Designing a minibinder against a LytTR family regulator

The binder covers a surface made mostly of beta strands and adjoining loops, where aromatic side chains lie among acidic and basic ones. The target is a LytTR family transcriptional regulator from Absicoccus porci, possibly a single domain of it, and the 64-residue binder meets it mainly with its second and third helices.

Target: MKVVYEQVHEMEEESAYIRAVEKTSTIQSAIDLLKSGDGVIWCRHQNKIIRIPMHQIYYVESVDKHTYVYLMNTWYETKHRLYELENVLDPLFARCSKAMIINLRKVKQVQYEMGGRMRAELFNGEEVIISRSYVKEIKRRLDL

Starting binder: DEIEAIMERLARSDDERFRRMAPALRRLQQEIRQAKSPEDREYYRIELARLLKRVKFALRQQAQ

Computed backbone of the complex, before any changes:
């Protein structure tokens, strides 16, 4: 497939136009990715409700019945439950344990761990564990 | 030690998310001590290191 990039003026609406014989799973994945670029998660900080762009999120974690959204160096609480976020977060987010959803865009490298687990190093230097039952799907998503 | 000092500082914080991190860190320390396999011990160690890095950075930013 030919792909052409054209930079538009900052005041113009951005768009994508795809011509294909049929909508393959690859094309559907590309469409989903393009639609997910502007998504946000609303979070709380003190007495404020703040908009967090999904592309800034490294991972989401449930800790003691509270859901936290982690950015490069800080974190905020959201009212959403982890299972609700699975339906809202874009396709490049994946469950990596019972308590965590990881943004696969932020994964720098992975290595095998004991017990059928994997360890992911993120671009901010943090490490997270991919639990055994989630390893197969994460490997598929990362084309490993 | 350093982790205990961090947990005390978190527990006294007027920021609720910091206060909630203190028991989470304490639980991870306990899990490391009680781990029955090397794989579980390493799992909890990595989790503790991750959260500890986050809270140490956040506390340093407040002091500045």
């Amino acid at each position: 497939m030919k792909v052409v990039y054209e930079q538009v003026h900052e005041m113009e609406e951005e768009s994508a136009y795809i011509r294909a014989v049929e909508k393959t799973s690859t094309i559907q994945s590309a469409i989903d990715l393009l639609k997910s670029g502007d998504g946000v998660i609303w979070c709380r900080h003190q007495n404020k409700i703040i908009r967090i762009p999904m592309h800034q999120i490294y991972y989401v974690e449930s800790v003691d019945k509270h859901t936290y959204v982690y950015l490069m160096n800080t974190w905020y609480e959201t009212k959403h439950r982890l299972y609700e976020l699975e339906n809202v977060l874009d396709p490049l987010f994946a469950r990596c344990s019972k308590a965590m959803i990881i943004n696969l865009r932020k994964v720098k490298q992975v290595q095998y761990e004991m017990g059928g687990r994997m360890r992911a190093e993120l671009f901010n230097g943090e490490e997270v564990i991919i639990s055994r039952s989630y390893v197969k799907e994460i490997k598929r998503r990362l084309d490993l | 030690d350093e982790i205990e000092a961090i947990m005390e500082r978190l527990a006294r914080s007027d920021d609720e998310r910091f206060r909630r991190m203190a028991p989470a860190l304490r639980r991870l320390q306990q899990e490391i001590r009680q781990a029955k396999s090397p794989e579980d011990r390493e799992y909890y160690r990595i989790e503790l290191a991750r959260l500890l890095k986050r809270v140490k950075f956040a506390l340093r930013q407040q002091a500045q």

All structures and binding effects here are computed estimates, untested by experiment. Each mutant is made from the baseline, the best binder so far, and compared with it.

We begin with D15M and E39Y. The binder's loop residue Asp15 grazes target His45, while Glu39, in helix 3, rests on target Met114 and hydrogen bonds through its backbone to Arg117. Together the mutations give a predicted affinity that is severely compromised. Tyr39 keeps those contacts and adds target Gly115, but Met15 finds no steady partner. Binder Phe18 and Arg20 also leave target Trp75 and His66, suggesting that helix 2 shifts.

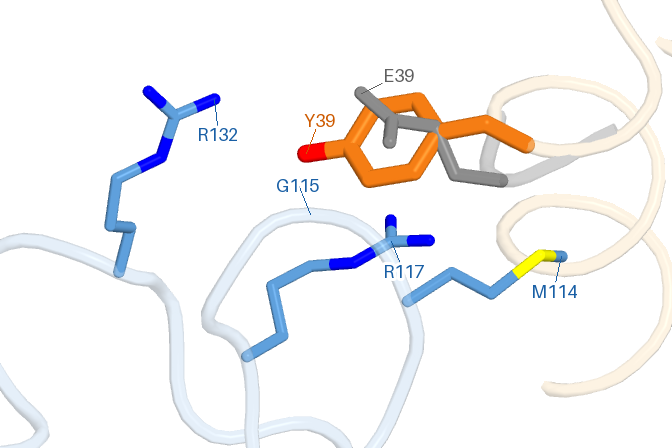
E39Y beside target Met114, Gly115 and Arg117, with the old side chain gray, the new one orange and target residues blue. Here and below, any dashes link polar atoms that lie close in one sampled model; a bond that most other predictions lack is treated as absent in the text.

Next come R17F and R54I. Binder Arg17, in helix 2, hydrogen bonds to target Thr74 and Trp75 and lies against the latter. Arg54, in helix 3, packs on target Tyr70 and Trp75, pairs with Glu126, and hydrogen bonds to Tyr59 and the loop backbone. Predicted affinity stands far below the baseline's, and no reliable binding pose emerges. Neither replacement can make side-chain hydrogen bonds, which may matter most in the polar network around position 54.

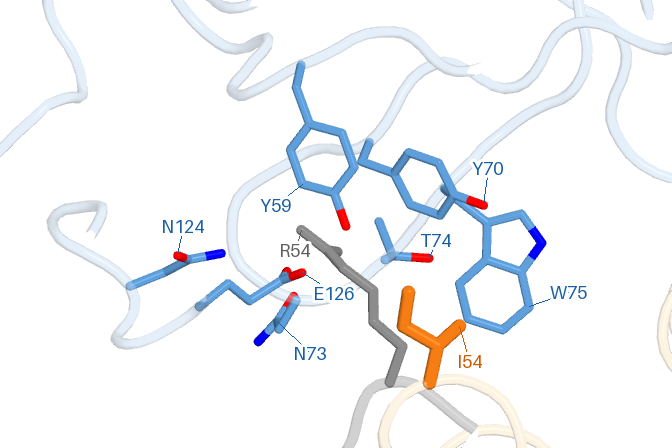
R54I among target Tyr59, Tyr70, Trp75 and Glu126.

R17N, M21I and F57M alter binder Arg17 and Met21, both against target Trp75, and Phe57, on target Asn73. Met21 also touches target Tyr68. The modeled result is a large loss of binding. Met57 keeps its contact, but Asn17 and Ile21 only brush the aromatic patch, so poorer coverage is a plausible cause.

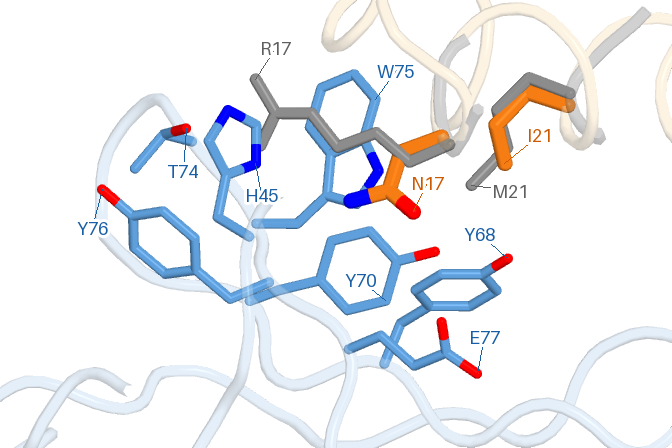
R17N and M21I near target Tyr68, Tyr70 and Trp75.

R17L and R54H replace the binder arginines that flank target Trp75. They give a computed affinity that is greatly reduced. Leu17 packs on target Tyr68 and Trp75, and His54 still hydrogen bonds to Tyr59 and Glu126. The salt bridge is gone, however, as are the bonds to the target's Leu71 and Thr74 backbone. Histidine, shorter and mostly neutral, probably substitutes poorly here.

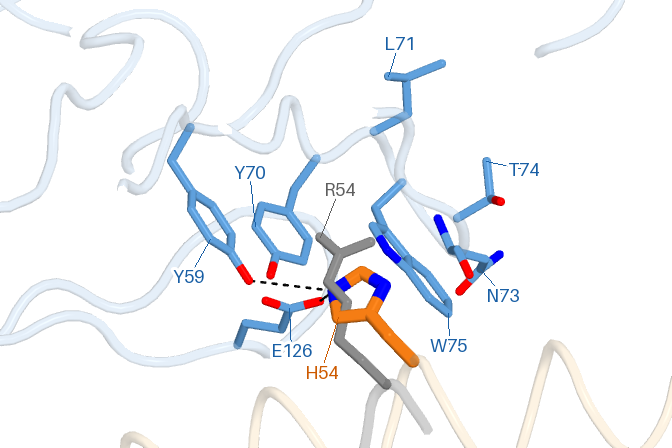
R54H with target Tyr59, Asn73, Trp75 and Glu126.

E39W and R54A change the binder's contact with target Met114 and its link to Tyr59 and Glu126. Expected affinity falls far below the baseline's, and the model cannot place the binder with confidence. Alanine presumably leaves the arginine's site empty, though the bulky tryptophan may also contribute.

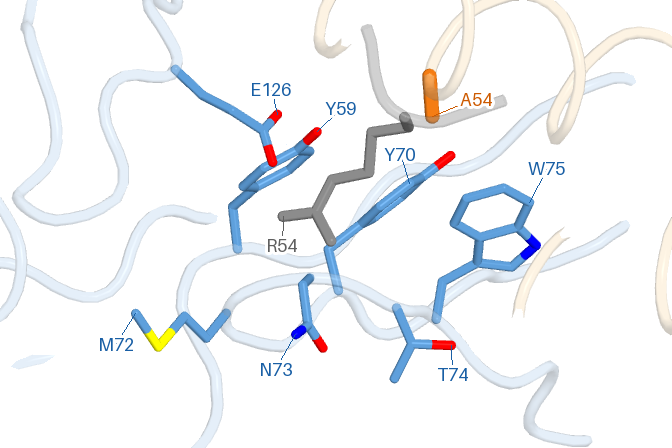
R54A facing target Tyr59, Tyr70, Trp75 and Glu126.

A24Y and F57Y alter binder Ala24, in helix 2, which scarcely reaches target Val63, and Phe57, on target Asn73. The predicted result is a gain in binding, and both mutations enter the baseline. Tyr24 packs on target Val63 and Glu61 and hydrogen bonds to the glutamate, while Tyr57 stays on Asn73. Tyrosine seems to fill unused space at 24 while offering a hydroxyl to an acid, although its effect is not isolated.

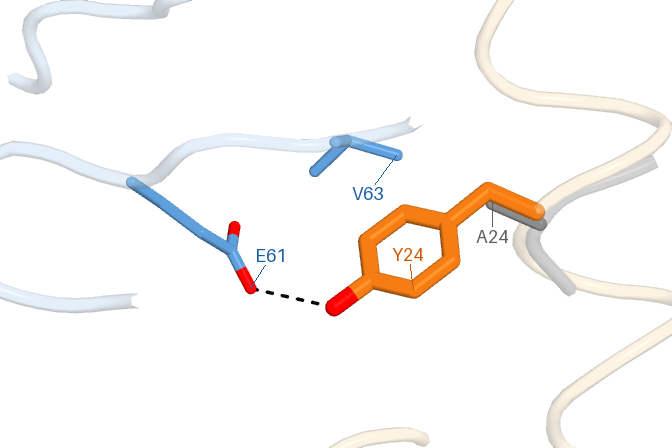
A24Y beside target Glu61 and Val63.

R17K, Y43R and Y57W change binder residues resting on target Trp75, Ile129 and Asn73, respectively. They give a modeled affinity that is compromised. Each replacement keeps those contacts, but Arg43 brings positive charge near target Arg117, and repulsion may explain the loss.

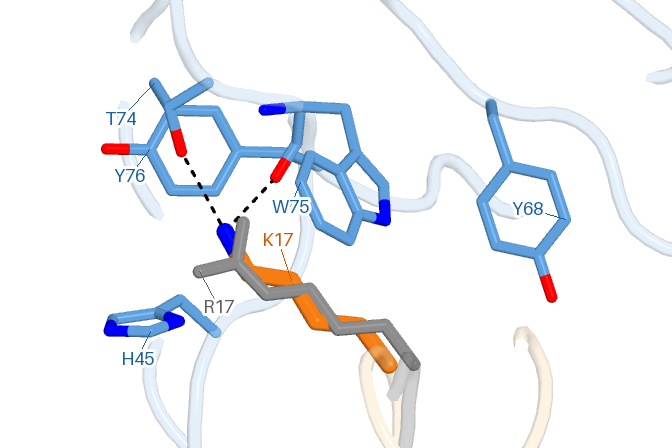
R17K near target Thr74 and Trp75.

R17D, R50Y and Y57R involve the binder's contacts with target Trp75 and Asn73, along with Arg50 in helix 3, which hydrogen bonds to target Tyr59 and pairs with Glu61. Predicted affinity stands far below the baseline's, with no dependable pose. Tyrosine cannot keep the salt bridge, and aspartate likely suits the aromatic patch poorly.

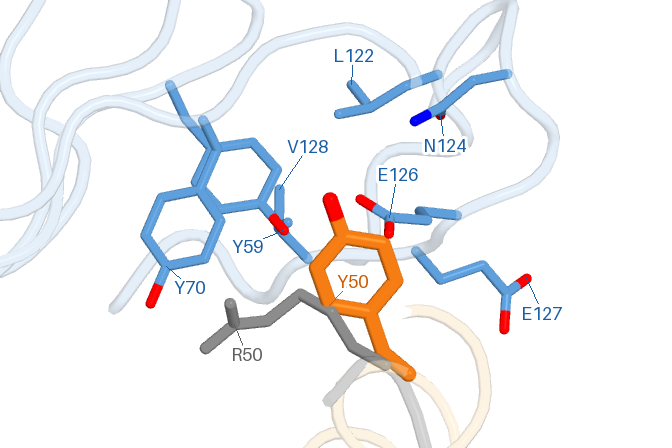
R50Y overlaid on the baseline pose, near target Tyr59 and Glu126.

R50L and R54M replace the binder arginines that share target Tyr59 and pair with Glu61 and Glu126. The computed result is a large loss of binding, without a settled pose. Hydrophobic side chains would leave both target acids without these partners.

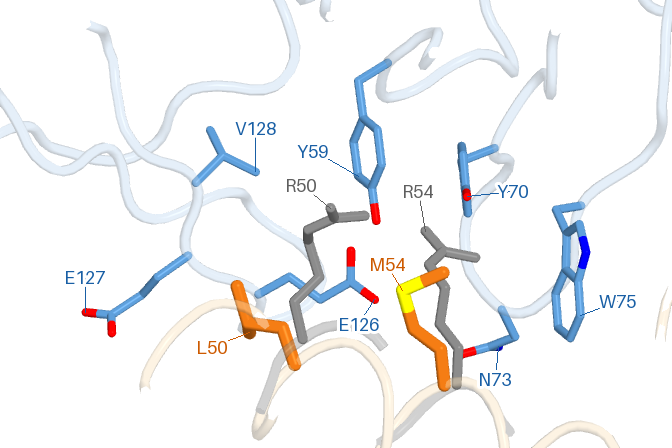
R50L and R54M overlaid on the baseline pose, among target Tyr59, Trp75 and Glu126.

R27A, R45N and R50Y exchange binder arginines that pair with target Asp64, sit near Arg119 and pair with Glu61, respectively. They give a predicted affinity that is sharply reduced, and the binding pose is uncertain. Any relief of repulsion at 45 is apparently outweighed by giving up the salt bridges.

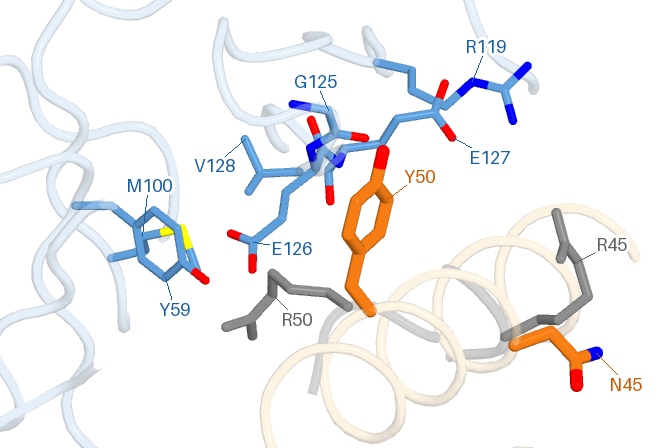
R45N and R50Y overlaid on the baseline pose, with target Tyr59, Arg119 and Glu126.

F18Y, M21W and I46Q alter binder Phe18 and Met21, both on target Trp75, and Ile46, on target Arg119, Glu127 and Ile129. Expected affinity lies far below the baseline's, and no trustworthy pose is found. Crowding around Trp75 or weaker hydrophobic packing at 46 could be responsible.

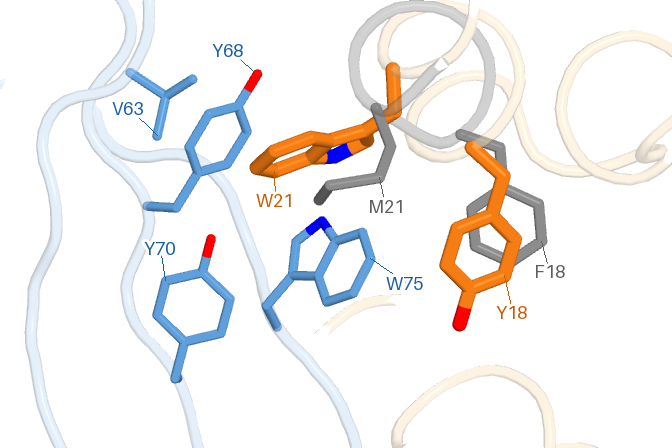
F18Y and M21W near target Tyr68, Tyr70 and Trp75.

E42N and R50N change binder Glu42, which pairs with target Arg119 close to Glu113, and Arg50, the partner of target Tyr59 and Glu61. The modeled result is a loss of binding. Asn42 hydrogen bonds to target Glu113, and Asn50 turns to Glu126 and the Glu127 backbone. These neutral contacts seem not to repay the lost salt bridges.

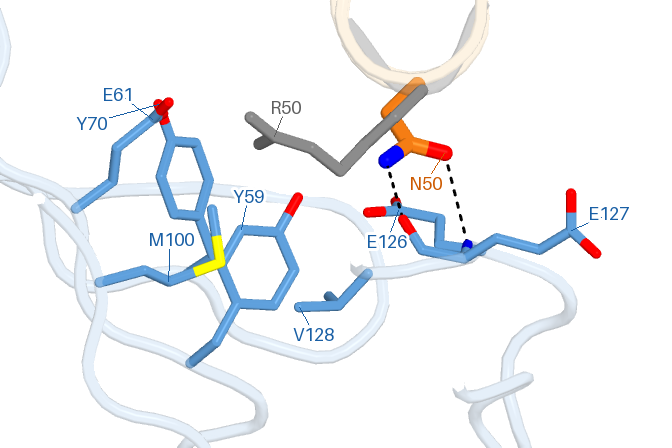
R50N among target Tyr59, Glu61, Glu126 and Glu127.

E39L, E42F and K53Y replace binder Glu39 and Glu42, near target Met114 and Arg119, and Lys53, which hydrogen bonds to the target's Asn124 backbone. They give a predicted affinity that is badly compromised. Leu39 stays on Met114, but Phe42 makes only glancing contact and Tyr53 has no lasting partner. Polar interactions appear to be surrendered for little packing.

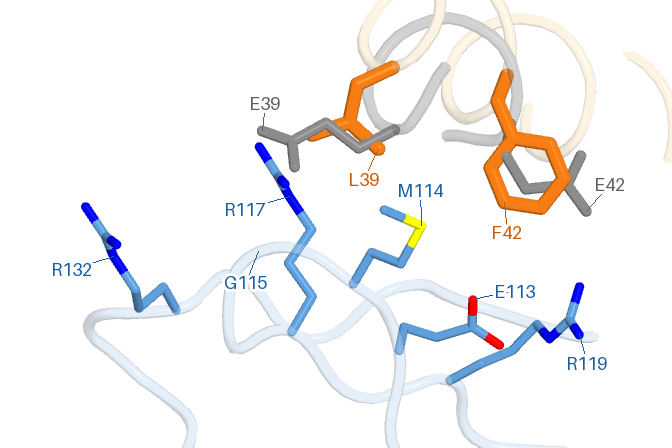
E39L and E42F near target Glu113, Met114, Arg117 and Arg119.

R17L, E42D and K53R change binder residues that contact target Trp75, Arg119 and Asn124, respectively. Computed affinity stands above the baseline's, and all three are carried forward. Leu17 nestles against target His45, Tyr68, Trp75 and Tyr76. Asp42 pairs with both target Arg117 and Arg119, while Arg53 pairs with Glu126 and hydrogen bonds to Asn73 and the Met72 backbone. Any of these could help. Since leucine is acceptable at 17 here, the earlier loss with R17L and R54H probably owes more to the histidine.

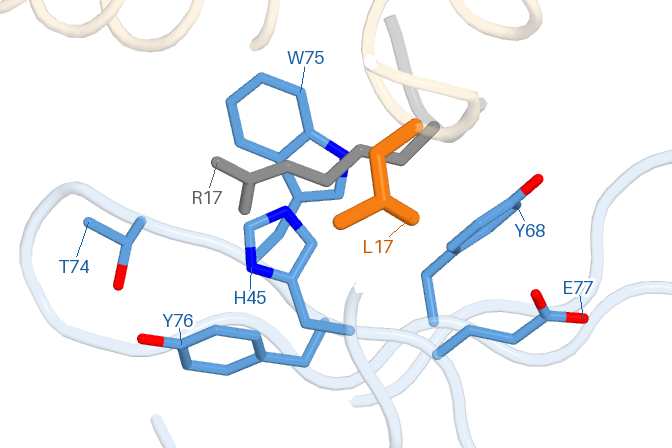
R17L against target His45, Tyr68, Trp75 and Tyr76.

R20K, Y24P and R53N alter binder Arg20, which contacts target His66, Tyr68 and Glu77, Tyr24, on target Glu61 and Val63, and Arg53, paired with target Glu126. The predicted result is weaker binding. Lys20 keeps only the Glu77 salt bridge, Pro24 keeps only Val63, and Asn53 has no stable contact. Lost polar bonds are a likely cause, and proline may also strain helix 2.

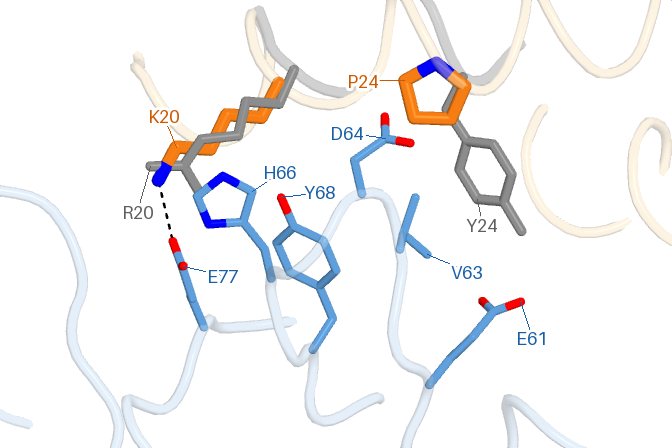
R20K and Y24P with target Glu61, Val63, His66 and Glu77.

R20K, R50Q and R53K replace the binder arginines paired with target Glu77, Glu61 and Glu126. They give a modeled affinity that is greatly diminished. Lys20 holds its salt bridge, but Gln50 merely rests on target Glu126 and Lys53 skims Asn124 and Gly125. Arginine's reach and its broad hydrogen-bonding head seem to matter beyond charge alone.

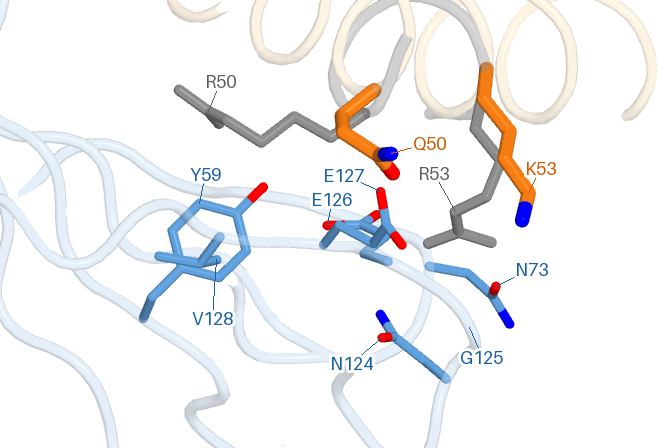
R50Q and R53K near target Tyr59, Asn73, Asn124 and Glu126.

The best design overall carries R17L, A24Y, E42D, K53R and F57Y. It is predicted to bind far better than the starting binder, with a confidently modeled interface.

Final binder: DEIEAIMERLARSDDELFRRMAPYLRRLQQEIRQAKSPEDRDYYRIELARLLRRVKYALRQQAQ

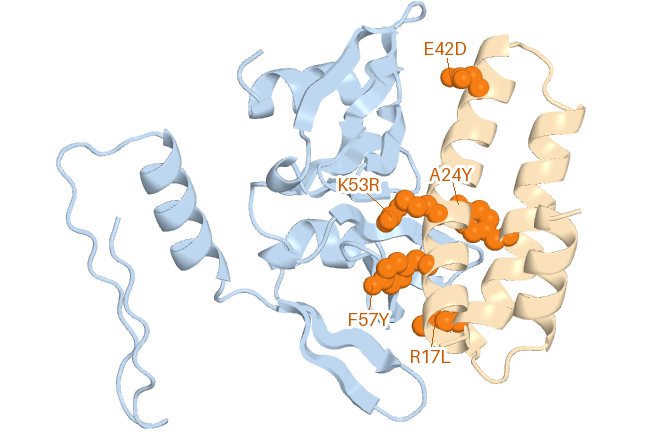
The final complex, with the target pale blue, the binder pale orange and the side chains that differ from the start as orange spheres.

The predictions favor a binder that covers the target's aromatic patch and answers the charges around it, though the mutations are always tested in groups. Around target Trp75, they favor hydrophobic side chains at binder positions 17, 18 and 21, with leucine serving well at 17. Tyrosine fits at 24, against target Glu61 and Val63, and at 57, on Asn73. Binder Tyr43 and Ile46 cover target Ile129.

Above all, the predictions favor arginine at binder positions 50 and 54, facing target Tyr59, Glu61 and Glu126, since every mutant replacing either fares worse. Arginines at 20, 27 and 53 meet target Glu77, Asp64 and Glu126, and aspartate at 42 meets Arg117 and Arg119. The changes to avoid appear to be neutralizing these salt bridges, placing positive charge near target Arg117, and putting short polar residues or excess bulk against Trp75.